The target is Protein C10 from Delphacidae, with unprefixed residue names: MAMSDSNVNFTVETAKAALTDILATLNNEENSTKLEEAKENVGNDMLKMMQYIFPLVVQIQMDVIKKYGFADNREGIIQFTQHIVAMEKEDPCIADLHSQLRAIFLPPVSIATAASL

The starting antibody Fv, numbered sequentially along its heavy (H:) and light (L:) chains, is: VH: DVQLQESGPSLVKPSQTLSLTCSVTGDSIKKRAWSWIRKFPGNRLEYMGYVLPTGSTRYNPSLKSRISITRDTSKNQYYLDLNSVTTEDTATYYCANSLYDYWGQGTLVTVSA VL: DIVLTQSPATLSVTPGNSVSLSCRASQSVHKLLHWYQQKSHESPRLLIKYAFYRASGIPSRFRGRGRGTRFRLSINSVETEDFGMYFCQQHYSTSYTFGGGTKLEIK

Modelled complex:
């Protein structure tokens, strides 16, 4: 196959694997440190934040999704995301993972529970 | 705060249908997927099934055609029906959201003649 | 179905010591492995999701690790409130399964 066509072979199971790989890579020690340092260095300058943080996130997404048959470019990310949006309607785990990915730029609102019962 | 509470009979005779209700407060049941799980004597947990925001259901294949999960969005409740029960269906039944970070308190259902 | 095998079945520990609980999957579940605690007369409580991430409100003494088929839950400096049952559970396949559990009890 000269060109990747992941639409036929991309399943709910492989989508879960891809999303957890993206999140794990973003949250590893190296990248989490880069993200925190960039946030501190740019302060409240949203343009600089988008210039330095967004390319890292996009590059990680491209690196992961190519392993699952998507193009290593913007079109590949768009097609990957379209699959995820469709799948999250049918699988609560996909919906949770996708929500965590979106929250990289927005803090999630959650109800905290006591540590121990 | 999301809260779930199971209700229904604690004793069911063999061959009958076990019917339970989960009442949800603090969230709309239309917006999320909601599950039933049971715990057998001896501490074995079993996923039973869930209902999606679309109203579609997914069931554990081991329960096949015996299980039905339905909902009433106007009452913010969802239901478990388990047909043709035997003593092997004696368990504590839990409702939970499908991510399992909110659980009901559980209700013990004994199947006995 | 994906079988999850937990070991040991029972683990006796003195409060203050550290323990590690094992969960083995019959086939890869990638990182879609979660840990639950259930104390006597209580509902299960989510501890760790996706092999590594602590749920909201879970103390840092609980740590998860692993991927694929082998997973561990570590509890550093066990406290008296930690005794009870611990279950692993996978969301990788559409037929979710739980492990048989490990009972953590006072030595």
């Amino acid at each position: 196959m000269a060109m990747s066509d992941s639409n036929v072979n991309f399943t709910v199971e492989t989508a879960k694997a891809a999303l957890t790989d993206i999140l794990a890579t973003l949250n590893n020690e190296e990248n989490s440190t880069k993200l925190e340092e960039a946030k501190e260095n740019v302060g409240n300058d949203m343009l600089k934040m988008m210039q330095y943080i967004f390319p890292l996130v996009v590059q990680i997404q491209m690196d992961v999704i190519k392993k699952y048959g998507f193009a290593d470019n913007r079109e590949g990310i768009i097609q990957f995301t379209q699959h995820i949006v469709a799948m999250e309607k049918e699988d609560p785990c996909i919906a949770d993972l996708h929500s965590q990915l979106r929250a990289i730029f927005l803090p999630p609102v959650s109800i905290a529970t006591a540590a121990s019962l | 705060d999301v809260q779930l509470q199971e209700s229904g009979p604690s004793l069911v005779k063999p061959s009958q249908t076990l019917s339970l209700t989960c009442s949800v407060t603090g969230d709309s049941i239309k917006k999320r997927a909601w599950s039933w799980i049971r715990k057998f004597p001896g501490n074995r947990l079993e996923y039973m099934g869930y209902v999606l925001p679309t109203g579609s259901t997914r069931y554990n294949p081991s329960l096949k055609s015996r299980i039905s999960i339905t909902r009433d969005t106007s009452k913010n409740q969802y239901y478990l029906d388990l047909n043709s029960v035997t003593t092997e269906d004696t368990a504590t039944y839990y409702c939970a959201n499908s991510l399992y970070d909110y659980w009901g308190q559980g209700t013990l259902v004994t199947v006995s003649a | 179905d994906i079988v999850l095998t937990q070991s040991p079945a029972t683990l006796s520990v003195t409060p203050g010591n550290s323990v590690s609980l094992s969960c083995r999957a019959s086939q890869s579940v990638h990182k879609l492995l979660h840990w639950y605690q259930q104390k006597s007369h209580e509902s299960p409580r989510l501890l760790i999701k996706y092999a590594f991430y602590r749920a909201s409100g879970i103390p840092s003494r609980f740590r998860g690790r692993g991927r694929g088929t082998r997973f561990r839950l570590s509890i550093n400096s066990v406290e008296t409130e930690d005794f009870g049952m611990y279950f692993c559970q996978q969301h990788y396949s559409t037929s979710y399964t739980f492990g048989g559990g490990t009972k953590l009890e006072i030595k």

Every structure and effect on binding described here comes from computation, not experiment.

## Step 1: H:54 and L:32

What's the verdict on H:Thr54Pro with L:Leu32Ala?

Unfavourable, with weaker predicted binding. In CDR-L1, L:Leu32 rests against Lys16 and Thr20, and the short alanine reaches neither. In CDR-H2, proline touches Lys89 where threonine had no steady partner, and new hydrogen bonds link L:Ser93 to Lys16 and L:Tyr96 to Asp91. The lost packing may outweigh these gains, though neither mutation is tested alone. The starting design remains the parent sequence.

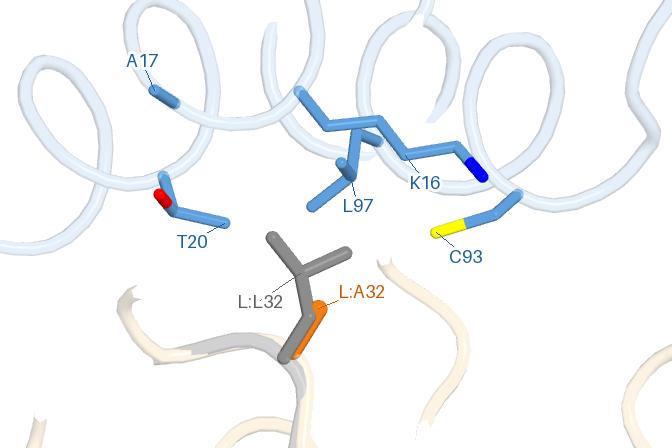
L:Leu32Ala near Lys16 and Thr20, with the old side chain gray, the new one orange and target residues blue. These views use one predicted model apiece and draw its polar contacts as dashes; the text goes by what most predictions agree on, which may be fewer bonds.

## Step 2: L:91

What consequence does L:His91Leu have for binding?

Predicted binding becomes stronger. This CDR-L3 position keeps its backbone hydrogen bond to Lys16 but loses its Cys93 contact, and L:His30 stops bonding to Asp21. Meanwhile L:Lys49 forms a salt bridge with Asp96, L:Tyr96 bonds to Asp91 and H:Leu99 meets Pro92. Leucine may help indirectly, by letting its neighbours settle against the target. It joins the parent sequence.

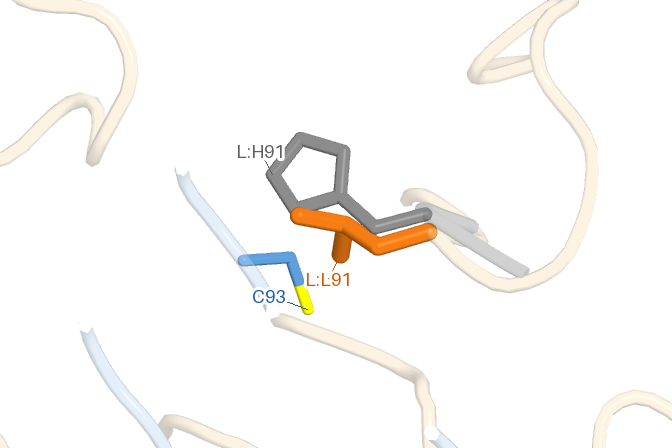
L:His91Leu beside Cys93.

## Step 3: L:91 and L:92

What are L:Leu91Thr and L:Tyr92Leu together likely to do to binding?

Likely nothing, by prediction. Both positions still bond to Lys16 through the backbone, which needs no particular side chain, and leucine takes over tyrosine's packing on Glu13. The contacts of H:Leu99 with Pro92 and L:Tyr96 with Asp91 disappear at no evident net cost. Neither mutation is kept.

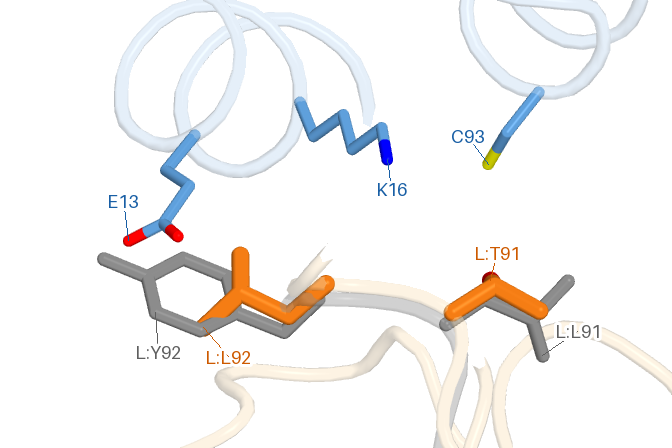
L:Leu91Thr and L:Tyr92Leu with Glu13, Lys16 and Cys93.

## Step 4: CDR-H3 and CDR-L3

Suppose H:Ser98Asp, L:Leu91Met, L:Tyr92Asp and L:Tyr96Phe were introduced. What would happen to binding?

It is predicted to weaken sharply, and no reliable arrangement of the complex emerges. Judging from the parent sequence, one aspartate would put a charge against nonpolar Pro92 and the other would face negative Glu13. Phenylalanine also lacks the hydroxyl that bonds to Asp91. Any of these could contribute, and all four mutations are dropped.

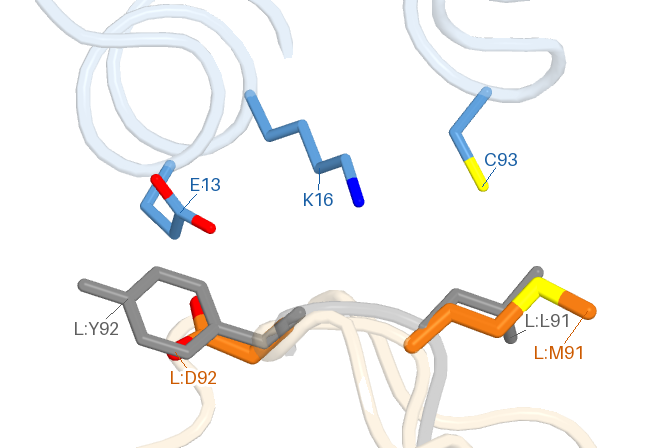
L:Leu91Met and L:Tyr92Asp with Glu13, Lys16 and Cys93.

## Step 5: L:92

Is L:Tyr92Phe something I'd regret ordering, binding-wise?

Not really; predicted binding is about the same. The ring still lies against Glu13 and the backbone still bonds to Lys16, so the hydroxyl appears dispensable. The parent sequence keeps tyrosine.

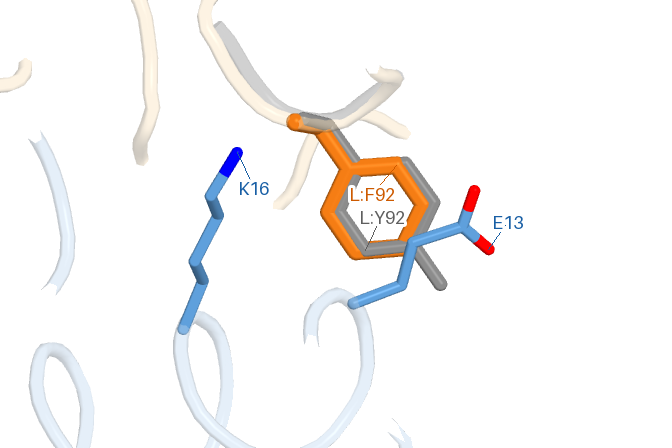
L:Tyr92Phe beside Glu13 and Lys16.

## Step 6: L:49 and L:50

What's the verdict on L:Lys49Arg with L:Tyr50Phe?

Very unfavourable, with much weaker predicted binding. Arginine preserves the framework salt bridge to Asp96. In CDR-L2, phenylalanine still covers Cys93, Asp96 and Leu97 but cannot make tyrosine's hydrogen bond to Asp96, and H:Leu99 slips off Pro92. The missing hydroxyl is a plausible cause, although the bulkier arginine may share the blame. Both are discarded.

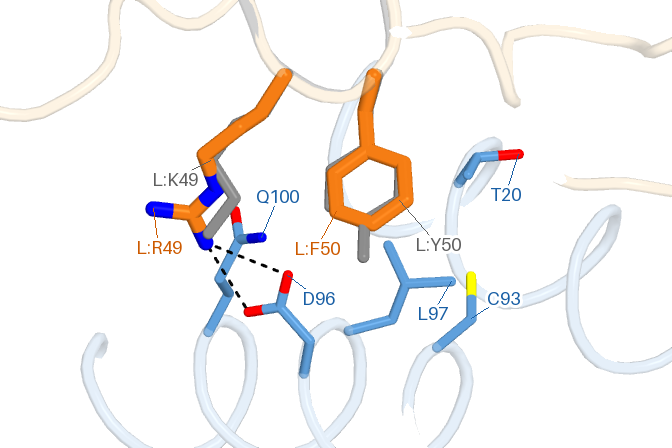
L:Lys49Arg and L:Tyr50Phe with Cys93, Asp96 and Leu97.

## Step 7: H:33 and L:32

What consequence does H:Ala33Tyr with L:Leu32Asp have for binding?

Predicted binding becomes far weaker, and the antibody cannot be placed with confidence. H:Ala33, in CDR-H1, sits against Pro92, where a tyrosine may not fit. Aspartate would put a charge where leucine packs against Lys16 and Thr20. Their effects cannot be separated, and the parent sequence stands.

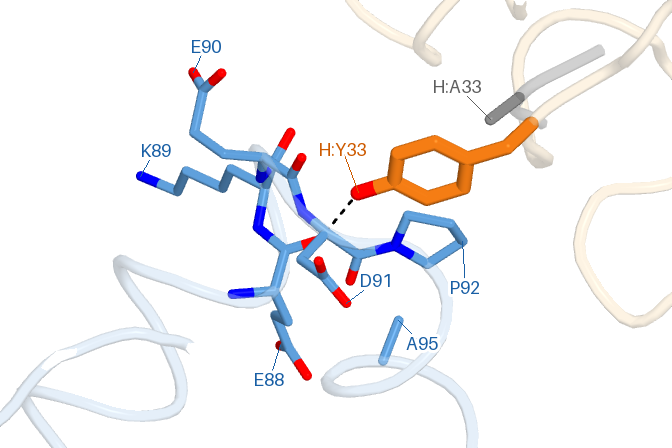
H:Ala33Tyr near Glu90, Asp91 and Pro92.

## Step 8: L:32

What's L:Leu32Asn likely to do to binding?

Likely diminish it greatly, according to the prediction. Asparagine still touches Lys16 but loses Thr20. Since it is close to leucine in size, polarity is the likelier problem: an amide gives up water on burial and gains no hydrogen bond to the target here. Leucine stays.

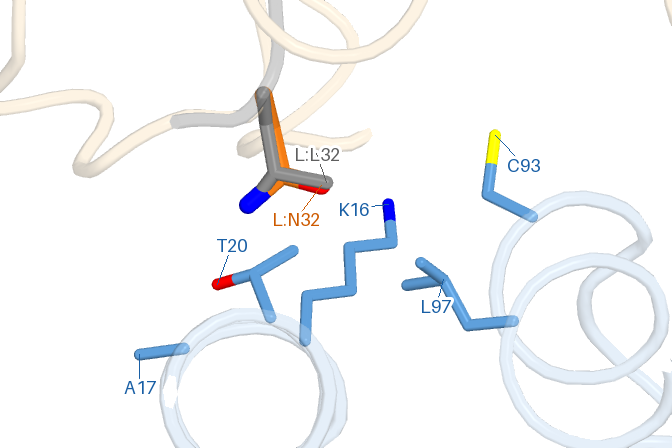
L:Leu32Asn beside Lys16 and Thr20.

## Step 9: L:32 and L:92

Suppose L:Leu32Pro and L:Tyr92Gly were introduced. What would happen to binding?

It would be expected to fall steeply, with no dependable model of the complex. Proline restricts the backbone where leucine meets Lys16 and Thr20, while glycine removes the ring on Glu13 and adds flexibility. Either could distort the loops around Lys16. Neither is kept.

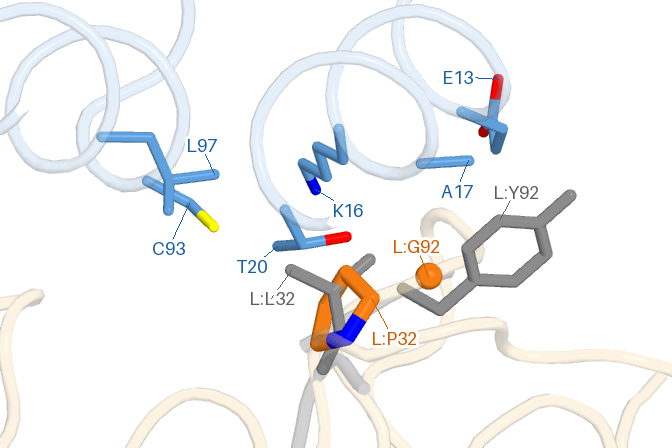
L:Leu32Pro and L:Tyr92Gly with Glu13, Lys16 and Thr20.

## Step 10: L:50

Is L:Tyr50Trp something I'd regret ordering, binding-wise?

Probably; predicted binding gets worse. Like tyrosine, tryptophan packs against Cys93, Asp96 and Leu97 and hydrogen-bonds to Asp96, so the contacts do not explain the decline. The larger ring may simply fit less comfortably. Tyrosine is retained.

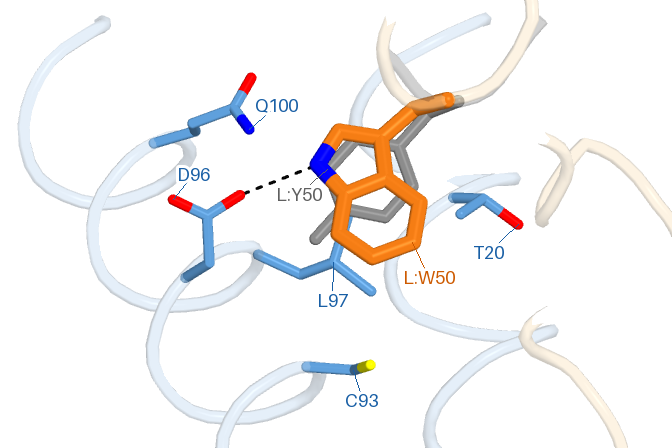
L:Tyr50Trp against Cys93, Asp96 and Leu97.

## Step 11: H:50, H:99, L:50 and L:91

What's the verdict on H:Tyr50Leu, H:Leu99Tyr, L:Tyr50Arg and L:Leu91Ala together?

Strongly unfavourable for predicted binding, and the binding mode becomes uncertain. In the parent sequence, H:Tyr50 bonds to the Glu90 backbone and touches Pro92, H:Leu99 spans Pro92 and Asp96, L:Tyr50 covers Cys93, Asp96 and Leu97, and L:Leu91 bonds to Lys16. Replacing both tyrosines while enlarging one leucine and shrinking another probably upsets this fit, but no single culprit can be named. All four are dropped.

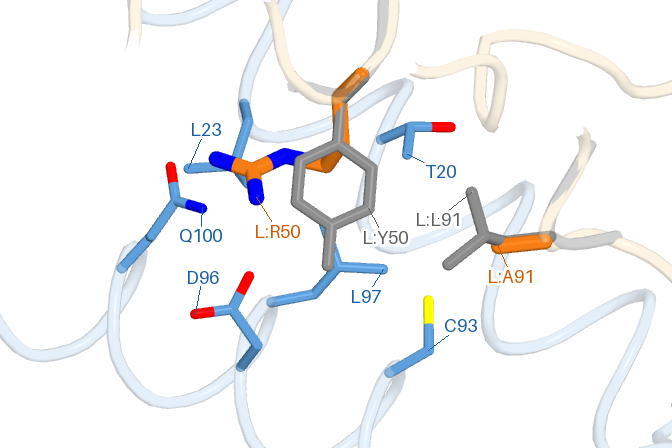
L:Tyr50Arg and L:Leu91Ala, laid onto the parent sequence's pose, near Cys93, Asp96 and Leu97.

## Step 12: L:50

What consequence does L:Tyr50Asn have for binding?

Predicted binding becomes much weaker. Asparagine only grazes Leu97 and Gln100, giving up the ring's broad packing and the bond to Asp96. H:Leu99 also loses Pro92, and L:Lys31 loses Asp21 and Ala24. Together with steps 6 and 10, this suggests the site wants both tyrosine's shape and its hydroxyl. The parent sequence is unchanged.

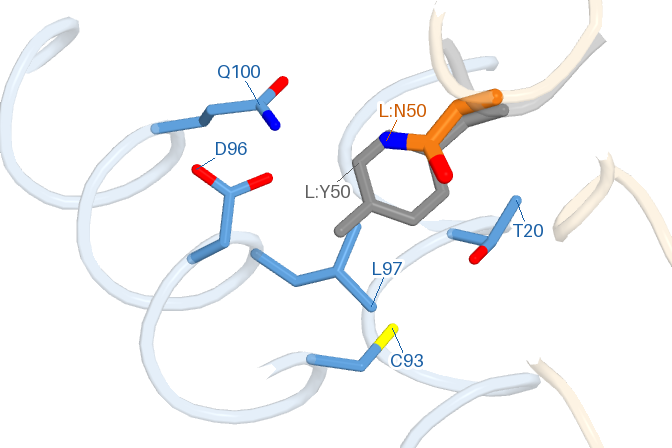
L:Tyr50Asn near Asp96, Leu97 and Gln100.

## Step 13: L:31 and L:96

What are L:Lys31Leu and L:Tyr96Trp together likely to do to binding?

Likely enhance it, as modelled. In CDR-L1, leucine keeps lysine's contact with Thr20 but gives up Ala24 and the salt bridge to Asp21, which pairs with framework L:Arg67 instead. In CDR-L3, tryptophan trades the hydrogen bond to Asp91 for packing on Pro92, whose ring suits an aromatic face. Adding nonpolar contact while Asp21 still has a partner may explain the gain. Both enter the parent sequence, with the credit shared.

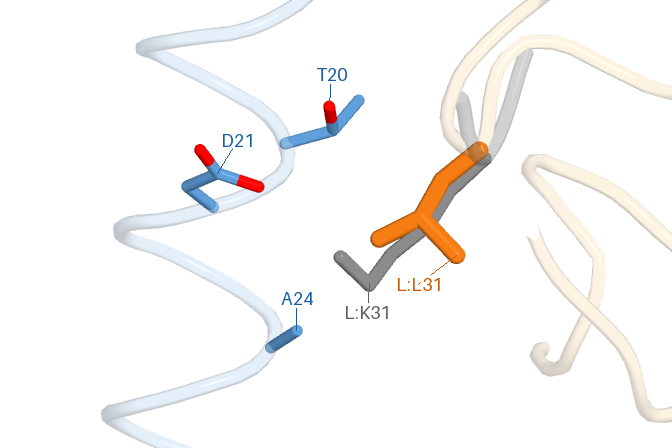
L:Lys31Leu beside Thr20, Asp21 and Ala24.

## Step 14: H:99, L:32, L:53 and L:92

Suppose H:Leu99Val, L:Leu32Val, L:Tyr53Leu and L:Tyr92Phe were introduced. What would happen to binding?

It is predicted to improve. H:Val99 still touches Asp96, and L:Phe92 preserves the Glu13 and Lys16 contacts. L:Val32 keeps Lys16 but loses Thr20, as asparagine did, which hints that nonpolar character matters more there than reaching Thr20.

In CDR-L2, L:Leu53 gives up tyrosine's packing and hydrogen bond with Asn27 and only brushes Leu23 and Gln100. Its neighbour L:Phe52 now lies against Leu23, Ala24 and Asn27. That new patch may account for the gain, though it cannot be traced to one mutation. All four are carried forward.

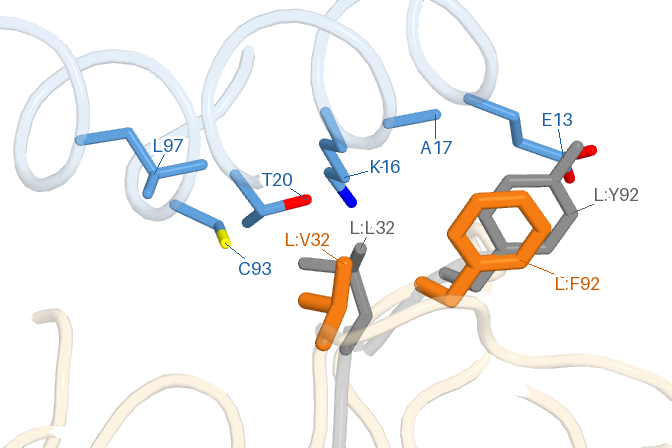
L:Leu32Val and L:Tyr92Phe with Glu13, Lys16 and Thr20.

## Step 15: H:100

Is H:Tyr100Gly something I'd regret ordering, binding-wise?

Not really; computed binding hardly moves. Neither residue makes steady contact with the target from this CDR-H3 position, which probably explains the tolerance. L:Trp96 picks up Cys93 without clear benefit. The parent sequence stays as it is.

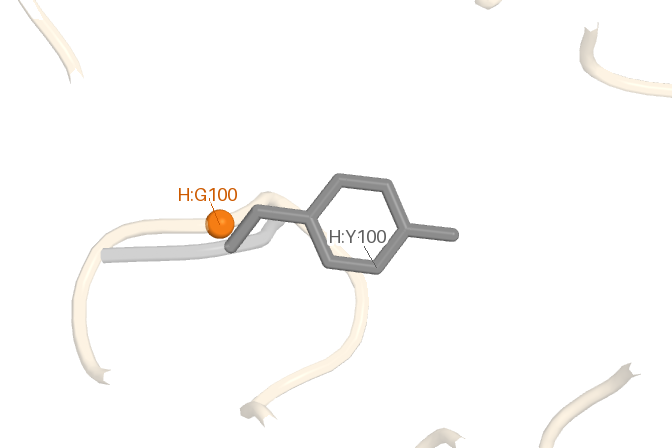
H:Tyr100Gly, with no target residue close enough to be drawn.

## Step 16: L:49

What's the verdict on L:Lys49Asp?

Unfavourable, with weaker predicted binding. The salt bridge to Asp96 gives way to two negative charges close together. A new hydrogen bond to Gln100 apparently cannot compensate, and lysine is kept.

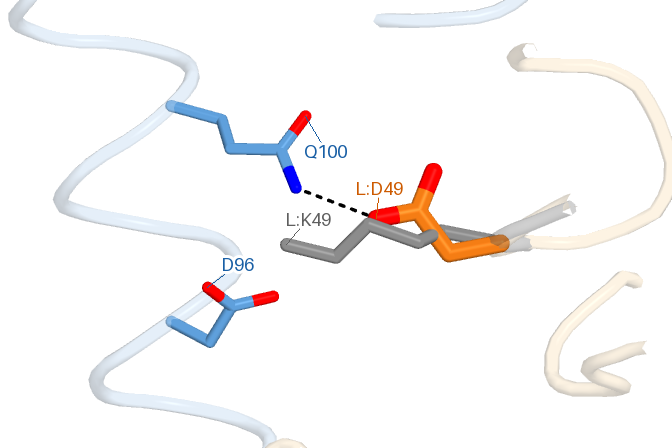
L:Lys49Asp beside Asp96 and Gln100.

## Step 17: L:52

What consequence does L:Phe52Met have for binding?

Essentially none is predicted. Methionine keeps the contacts with Leu23 and Ala24 and loses Asn27, suggesting that covering the nonpolar pair matters more than having a ring. Phenylalanine remains in the parent sequence.

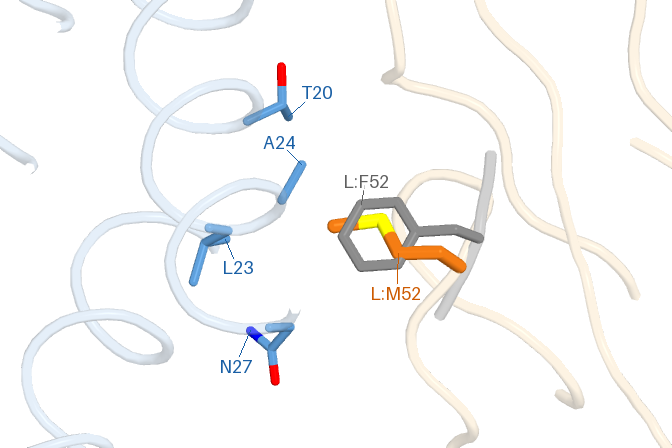
L:Phe52Met against Leu23, Ala24 and Asn27.

## Step 18: L:31

What's L:Leu31Tyr likely to do to binding?

Likely very little, by prediction. Tyrosine keeps the Thr20 contact and extends to Ala24, but the extra reach brings no clear gain, so the position seems tolerant of size. The mutation is not adopted.

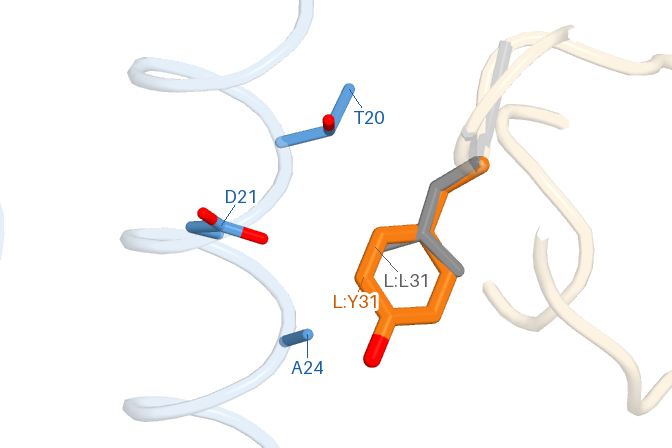
L:Leu31Tyr beside Thr20, Asp21 and Ala24.

## The resulting design

The best design comes from step 14 and carries H:Leu99Val, L:Lys31Leu, L:Leu32Val, L:Tyr53Leu, L:His91Leu, L:Tyr92Phe and L:Tyr96Trp. It has a confidently modelled interface and is predicted to bind far better than the starting design.

Its sequence is: VH: DVQLQESGPSLVKPSQTLSLTCSVTGDSIKKRAWSWIRKFPGNRLEYMGYVLPTGSTRYNPSLKSRISITRDTSKNQYYLDLNSVTTEDTATYYCANSVYDYWGQGTLVTVSA VL: DIVLTQSPATLSVTPGNSVSLSCRASQSVHLVLHWYQQKSHESPRLLIKYAFLRASGIPSRFRGRGRGTRFRLSINSVETEDFGMYFCQQLFSTSWTFGGGTKLEIK

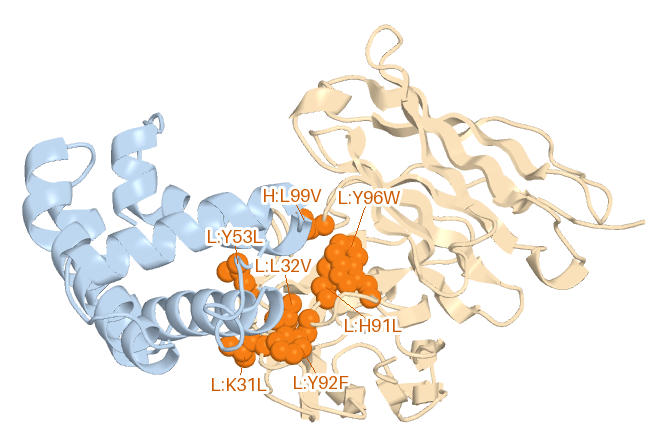
The whole final complex, with the target pale blue, the binder pale orange and side chains that differ from the start as orange spheres.

## What this target wants

The predictions favour a largely nonpolar fit against two helical stretches, Glu13 to Asn27 and Glu90 to Leu97, supported by a few polar links. L:50 wants tyrosine, covering Cys93 and Leu97 while bonding to Asp96. Positive side chains at L:49 and L:67 pair with Asp96 and Asp21. L:32 favours a branched nonpolar residue, leucine or valine, against Lys16.

Pro92 is surrounded by small H:Ala33 and H:Ser98 and aromatic H:Tyr50 and L:Trp96. Leucine is favoured over histidine at L:91, and the backbones of L:91 and L:92 hold Lys16. There is more freedom at L:92 (tyrosine or phenylalanine), L:52 (phenylalanine or methionine) and L:31 (leucine or tyrosine).

The predictions argue against replacing L:Tyr50, putting a polar residue at L:32 or placing a negative charge at L:49. Less certainly, because the mutations come in groups, they also discourage added bulk or charge beside Pro92, alanine or proline at L:32, and aspartate or glycine at L:92.